Minibinder design against heat shock factor 2-binding protein

This site on heat shock factor 2-binding protein is a mostly helical surface where nonpolar side chains lie among amides and charges. A binder has to cover the greasy parts without leaving buried polar groups unpaired. All structures and outcomes here are computed, and none has been measured.

Target sequence: MESFVKSLDGDVKELDSDENQFVFALAGIVTNVAAIASGREFLVNSSRVLLDTILQLLGDLKPGQCTKLKVLMLMSLYNVSINLKGLKYISESPGFIPLLWWLLSDPDTEVCLHVLRLVQSVVLEPEVFSRLASEVRSSLPLQRMLAMAKSRNPHLRAVAQALLEDLRTLARDA

Starting 63-residue minibinder: MSEFFFKLRLLLEHLRRGDYKLARFIASFFRKLAVENREEDEDDDNRKVYIWDPDDGRYREIQ

Co-folded model of the target and the binder:
């Protein structure tokens, strides 16, 4: 086993079993398949169990737990969300919006960044966002969002600022 | 290509031993394929996608 992850990140450790390495690699496969247009179409049409499992695992992990795996799983969902059917399926999952907000309680800025990028996919698509806008606005963790808009991480700061502006603008146009 | 994805689904459903080496090989194959097929992305509205490189464990954005 290469200790590359241990030396660079410090978060992912060779403490776990072969099962944890396997789960990480499976999430990697899903991410890379979903990076291909026909791949994400395949996942949505034929492998919804994988998407459901990812959503469930994201909800089962605690803040600060397995943050590299969380980022990878969020990246996989982001890739799937580029496909309109994929975005609809993910966003219609029970408890999707509460899950996103709960994941923002993670202290890891990369987890938070990729949660917000997935939110951007929702806001970007009017057909999906029109259905979810009320829930998004009424449950938005405003104090957490404002803190992220002042983050030292420039990518997180920029995404948080853009989302707050988009949500304000879209509400005024309604 | 759809036949390959279908067999991949069946393989993933039957993987029981946690064969990390096989999983990394499959991930690497799709990483290379994603790079090769980037320009043909029909869903793409100039959005970047993410890939995982099992060789160095890094995440990457590709255009």
């Amino acid at each position: 086993m290469e200790s590359f992850v241990k030396s660079l990140d410090g978060d992912v450790k060779e403490l776990d079993s072969d099962e944890n390495q396997f789960v990480f690699a499976l999430a990697g496969i899903v991410t890379n398949v979903a990076a291909i247009a026909s791949g994400r179409e395949f996942l949505v049409n034929s492998s919804r169990v994988l998407l459901d499992t990812i959503l469930q695992l994201l909800g089962d992990l605690k803040p600060g737990q397995c943050t590299k795996l969380k980022v990878l799983m969020l990246m996989s969902l982001y890739n799937v969300s580029i496909n309109l059917k994929g975005l609809k399926y993910i966003s219609e999952s029970p408890g999707f919006i509460p899950l996103l907000w709960w994941l923002l309680s993670d202290p890891d800025t990369e987890v938070c960044l990729h949660v917000l990028r997935l939110v951007q996919s929702v806001v970007l698509e009017p057909e999906v966002f029109s259905r979810l806008a009320s829930e998004v606005r009424s449950s938005l963790p405003l104090q957490r969002m404002l803190a992220m808009a002042k983050s030292r991480n420039p990518h997180l700061r920029a995404v948080a600022q853009a989302l707050l502006e988009d949500l304000r603008t879209l509400a005024r146009d309604a | 290509m759809s036949e390959f994805f279908f067999k991949l689904r069946l393989l993933l459903e039957h993987l029981r031993r946690g064969d990390y080496k096989l999983a990394r090989f499959i991930a690497s194959f799709f990483r290379k394929l994603a790079v090769e097929n980037r320009e043909e992305d029909e869903d793409d509205d100039n959005r970047k996608v993410y890939i995982w490189d099992p060789d160095d464990g890094r995440y990457r954005e590709i255009q």

Each variant is compared with the parent sequence, the best design so far, and its replacements are carried forward only where stated. Residues belong to the binder unless marked as the target's.

In F30->Y/Y50->L/D56->W, the original F30 in helix 2 rests on target N32 and V33, and loop residue D56 has no steady contact. Y50 in strand 1 lies against target M75, Y78 and H114 and hydrogen-bonds to target R117. The predicted annotation is strongly affinity-reducing. No reliable pose emerges, so losing the Y50 ring is only a plausible cause.

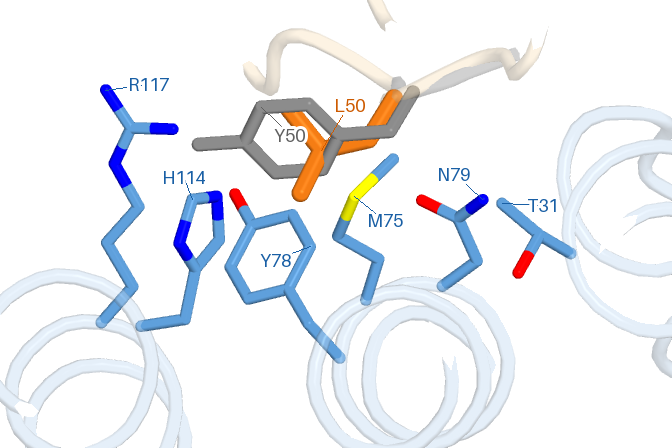
Y50->L near target M75, Y78, H114 and R117, with the old side chain gray, the new one orange and target residues blue. Dashes in these pictures mark polar contacts in a single prediction; the text counts only contacts that most of the models share.

Y50->I/I51->N replaces the same tyrosine and its neighbor, which grazes target T31, N32 and A35. With this pair, predicted binding weakens greatly. The binder cannot be placed with confidence. Isoleucine, like leucine, lacks tyrosine's reach and hydroxyl, though N51 may contribute too.

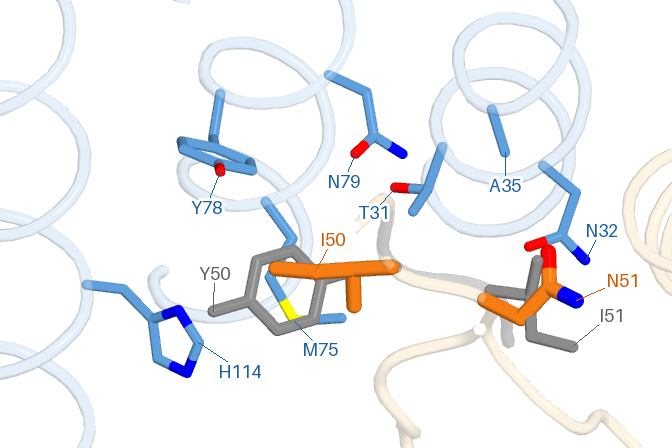
Y50->I/I51->N near target T31, N32, A35, M75 and Y78.

F5->Y/D43->A/D45->Y alters F5 in helix 1, which covers target S38, G39 and F42, and two loop aspartates. D43 forms a salt bridge with target R40 and a hydrogen bond with target N83, while D45 has no steady partner. This variant is predicted to bind far worse. None of the new residues holds a contact, and although D44 takes over from D41 at target R40, that apparently does not compensate.

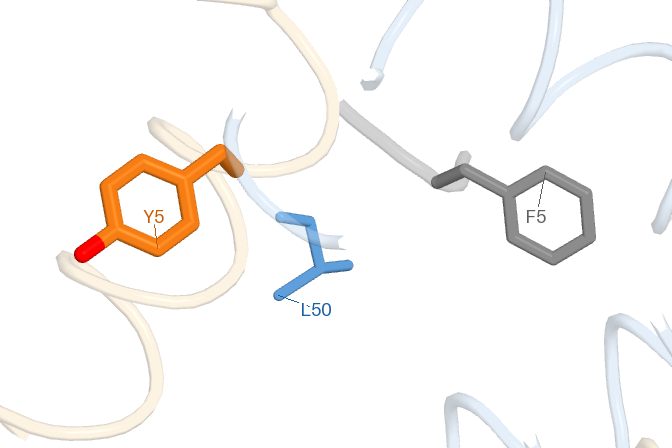
F5->Y near target L50, with the old binder laid onto the new pose.

G18->P/K48->N changes loop residues that brush target F22 and target Y78 and I82, respectively. It leaves modelled binding about unchanged. P18 meets target D18, N48 stays peripheral, and R9 loses its packing against target S46.

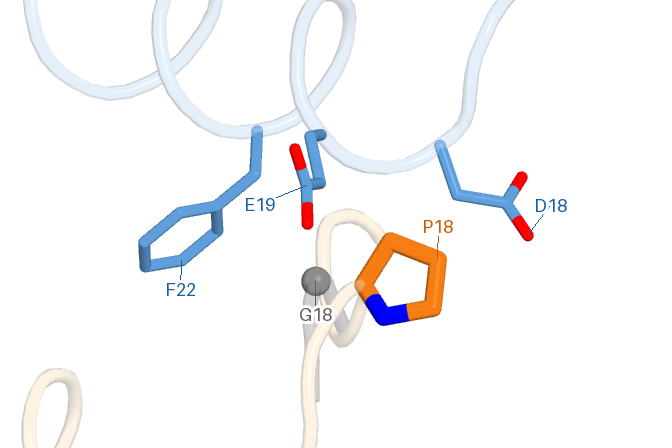
G18->P near target D18, E19 and F22, with the old binder laid onto the new pose.

In F6->Y/R9->I/G18->V, F6 and G18 originally graze target F42 and F22, respectively, while R9 in helix 1 lies on target F42 and S46 and hydrogen-bonds to the latter's backbone. Carrying these replacements, the binder forms a weaker predicted interaction than the parent sequence. All three new residues make contact, but I9 cannot supply the hydrogen bond and L15 leaves target F22. Either loss may matter.

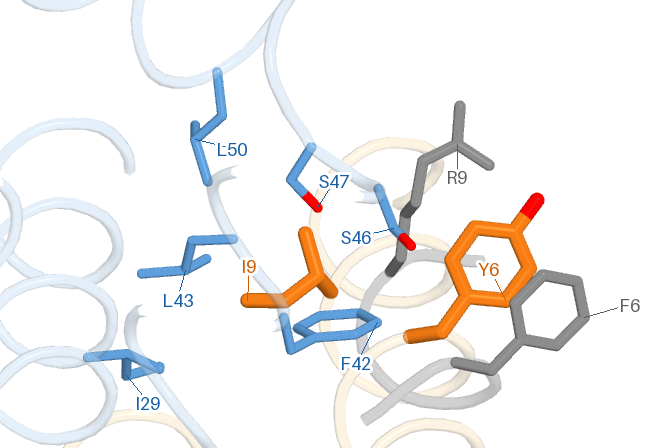
F6->Y/R9->I near target F42, L43 and S46.

F6->M/L8->R/A27->L changes the peripheral F6, the helix 1 residue L8 on target V33, and the helix 2 residue A27 on target I29. Its computed annotation is strongly affinity-reducing. There is no trustworthy pose, but a buried charge at position 8 or crowding at position 27 could be responsible.

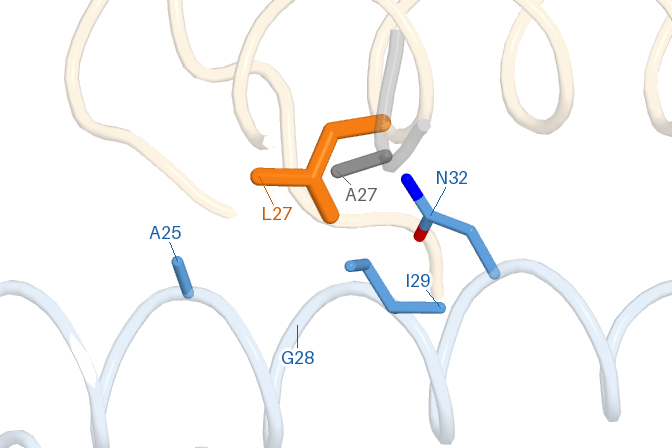
A27->L near target A25, G28, I29 and N32.

R24->K/K48->P replaces a helix 2 arginine that skims target A25 and the loop lysine beside target Y78 and I82. With these, predicted binding improves, and the variant becomes the parent sequence. K24 remains marginal, whereas the P48 backbone gains a hydrogen bond to target Y78. Proline may hold the loop in a suitable shape, which the earlier asparagine would not, but its effect is not isolated.

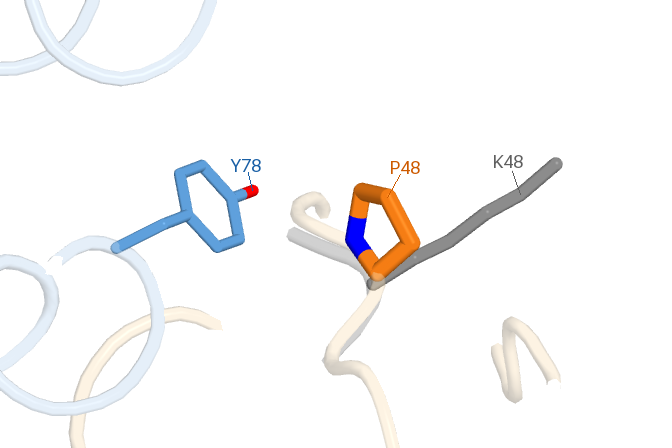
K48->P beside target Y78.

In Y20->K/D45->P/Y59->M, Y20 of helix 2 starts against target Q21 and F22, and D45 is unengaged. Y59 of strand 2 touches target V71 and M75 and hydrogen-bonds to the backbone of target K68. The combination strengthens predicted binding and is carried forward. K20 keeps its packing and adds a salt bridge to target D18 and a hydrogen bond to target Q21. M59 gives up its hydrogen bond but nestles among target K68, V71, L72 and M75, and P45 stays unengaged. Charge pairing and flexible nonpolar packing may both help.

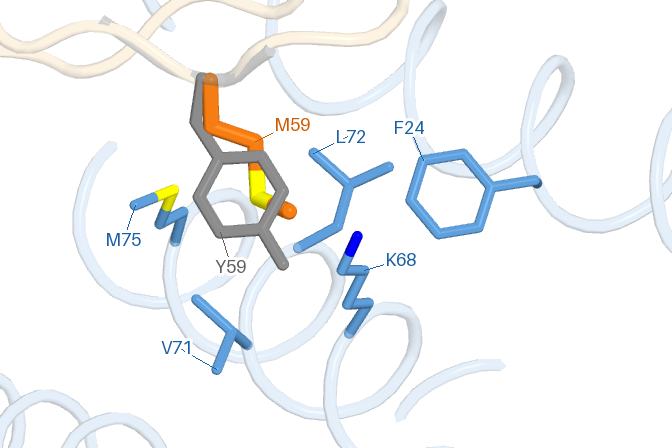
Y59->M near target K68, V71, L72 and M75.

K20->R/W52->F changes that lysine and the strand 1 tryptophan covering target F24, A25, G28 and L72. This variant is expected to bind about the same. R20 still pairs with target D18, and F52 keeps the packing except at target A25, so both seem adequate substitutes.

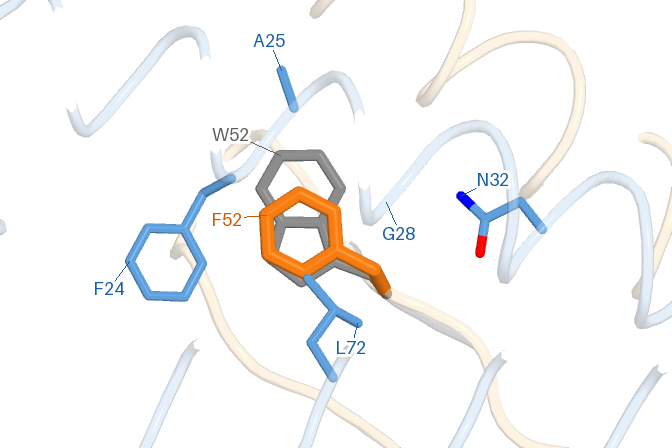
W52->F near target F24, A25, G28 and L72.

F30->Y/W52->F/R60->Y combines the same tryptophan replacement with changes to F30, on target N32 and V33, and R60, unengaged in strand 2. Carrying them, the binder forms a weaker modelled interaction than the parent sequence. Y30 keeps its contacts and Y60 makes none, but F5 slips from target V33 and G39, and R17 loses a salt bridge to target E19. Since F52 is tolerated alongside R20, suspicion falls on Y30 or Y60.

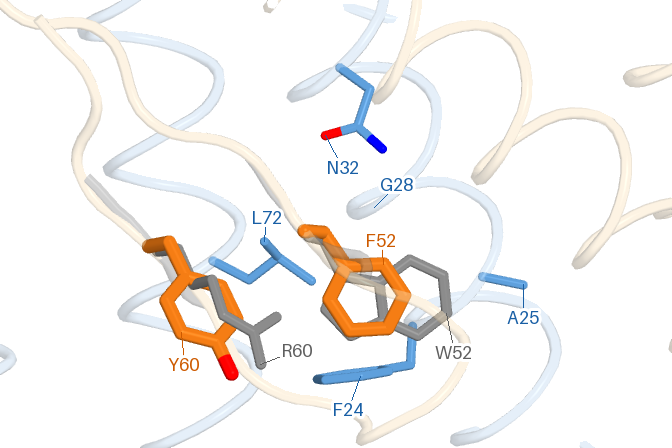
W52->F/R60->Y with target F24, G28, N32 and L72.

F30->G/P48->R/Y50->A removes the ring on target N32 and V33, the proline bonded to target Y78, and the ring reaching target H114 and R117. The predicted annotation is strongly affinity-reducing. Backbone hydrogen bonds at positions 48 and 50 survive, but G30 hardly reaches the target and A50 packs only against target M75. Lost aromatic surface is the likely cost.

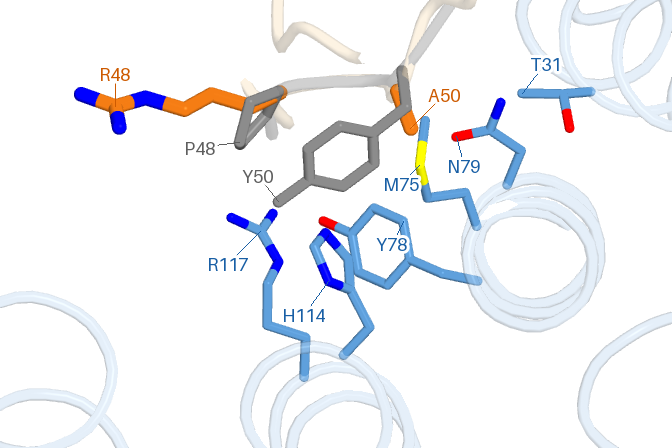
P48->R/Y50->A near target M75, Y78, H114 and R117.

R16->F/R38->Y replaces two loop arginines, the first grazing target F22 and the second near the like-charged target R40. With these replacements, computed binding weakens. Neither ring finds a firm contact, while F5 loses target V33 and R17 loses target E19. Any relief of repulsion is apparently outweighed.

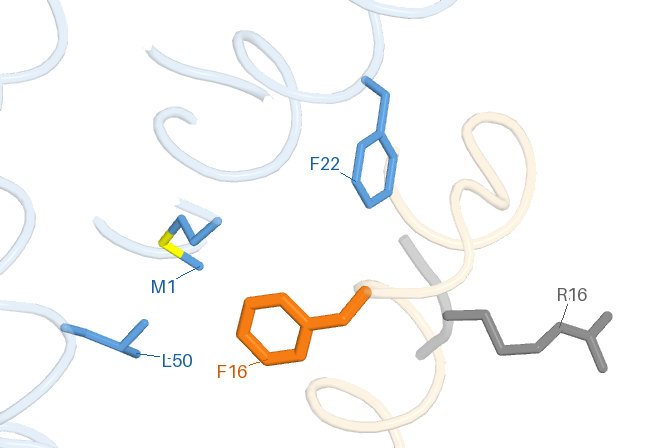
R16->F near target M1, F22 and L50.

K20->R/R31->F changes the lysine paired with target D18 and a helix 2 arginine that skims target N32. This variant is predicted to bind worse. R20 keeps the salt bridge but not the hydrogen bond to target Q21, F31 remains marginal, and F5 and R17 lose contacts. F31 is the likelier cause, though its own contacts do not explain why.

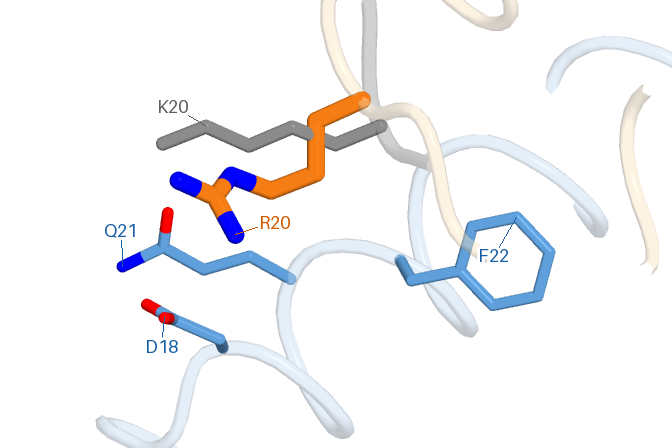
K20->R near target D18, Q21 and F22.

In L33->E/D44->W, L33 of helix 2 originally rests on target I36, and loop residue D44 brushes target I82. The pair greatly weakens predicted binding. E33 scarcely meets target I36, W44 finds no steady partner, and F5 loses much of its packing. A carboxylate probably suits this nonpolar spot poorly.

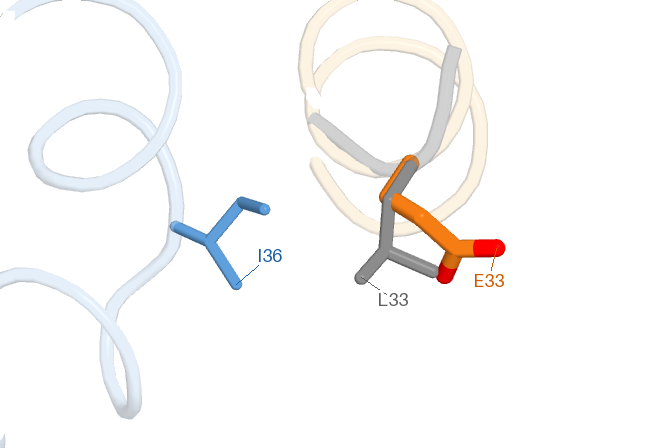
L33->E beside target I36.

F4->N/K20->R changes an unengaged helix 1 phenylalanine and the lysine at target D18, Q21 and F22. Carrying both, the binder forms a predicted interaction that roughly matches that of the parent sequence. N4 stays unengaged and R20 reproduces the lysine's contacts, which probably explains the tie.

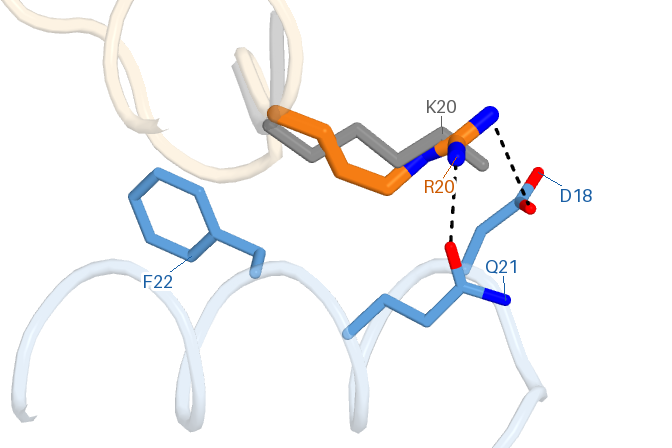
K20->R with target D18, Q21 and F22.

F5->L/I26->Q/D41->Y alters F5, spanning target V33, S38, G39 and F42, the helix 2 residue I26 on target I29, and the loop residue D41, paired with target R40. Its computed annotation is strongly affinity-reducing. L5 only grazes target F42, Q26 still meets target I29, and E42 replaces position 41 as a partner for target R40. K20 also loses its polar contacts, so the cost may be spread over several sites.

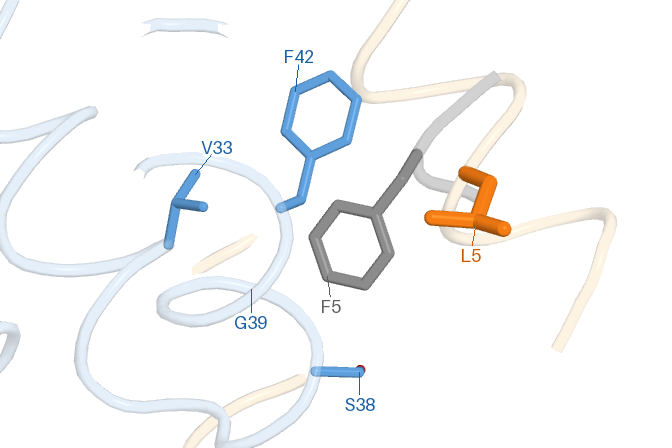
F5->L near target V33, S38, G39 and F42.

L15->N/D43->F replaces the loop leucine on target F22 and the aspartate linking target R40, I82 and N83. With this pair, predicted binding weakens sharply. Neither new residue holds a contact, and the binder shifts, drawing F5 toward target L57. The original residues may help fix its position.

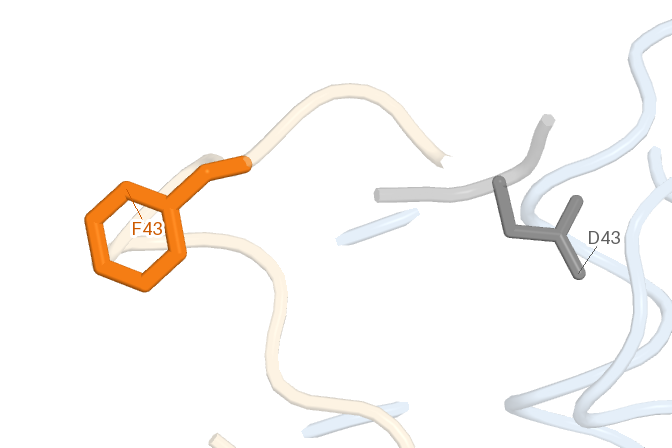
D43->F, with the old binder laid onto the new pose and no target residue close enough to draw.

K20->R/D43->N/W52->Y changes the partners of target D18 and R40 and the tryptophan over target F24, A25, G28 and L72. This variant is expected to bind worse. Y52 packs much as F52 does, but N43 has no steady contact, and R20 and R17 lose their salt bridges. Because asparagine preserves aspartate's shape, charge probably matters at position 43, although the effect is not isolated.

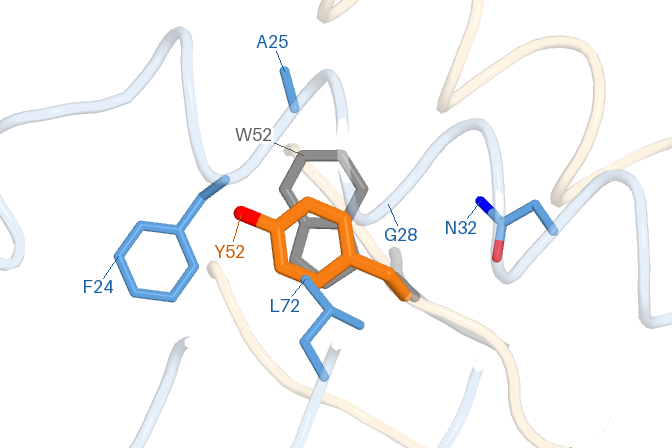
W52->Y near target F24, A25, G28 and L72.

The best design overall carries Y20->K/R24->K/D45->P/K48->P/Y59->M. It is predicted to bind better than the start, and its interface is modelled with confidence.

Final sequence: MSEFFFKLRLLLEHLRRGDKKLAKFIASFFRKLAVENREEDEDDPNRPVYIWDPDDGRMREIQ

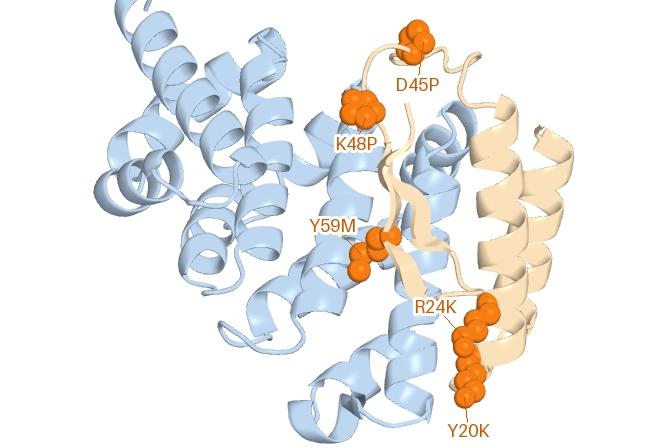
The final complex, with the target pale blue, the binder pale orange and side chains that differ from the start as orange spheres.

The predictions favor a nonpolar helical face, with F5, L8, I26, a small A27, F30 and L33 covering target I29, V33, I36 and F42, and the loop residue L15 on target F22. On the strands they favor tyrosine at 50, tryptophan or phenylalanine at 52, and methionine at 59, with backbone hydrogen bonds to target N79 and N32. Around this core they favor a positive side chain at 20 for target D18, aspartates at 41 and 43 for target R40, and proline at 48 beside target Y78. They disfavor shrinking the rings at 5, 30 and 50, putting charge at 8 or 33, neutralizing 43, and adding aromatic residues where they find no partner. Every variant combines several replacements, so each preference at a single position remains an inference.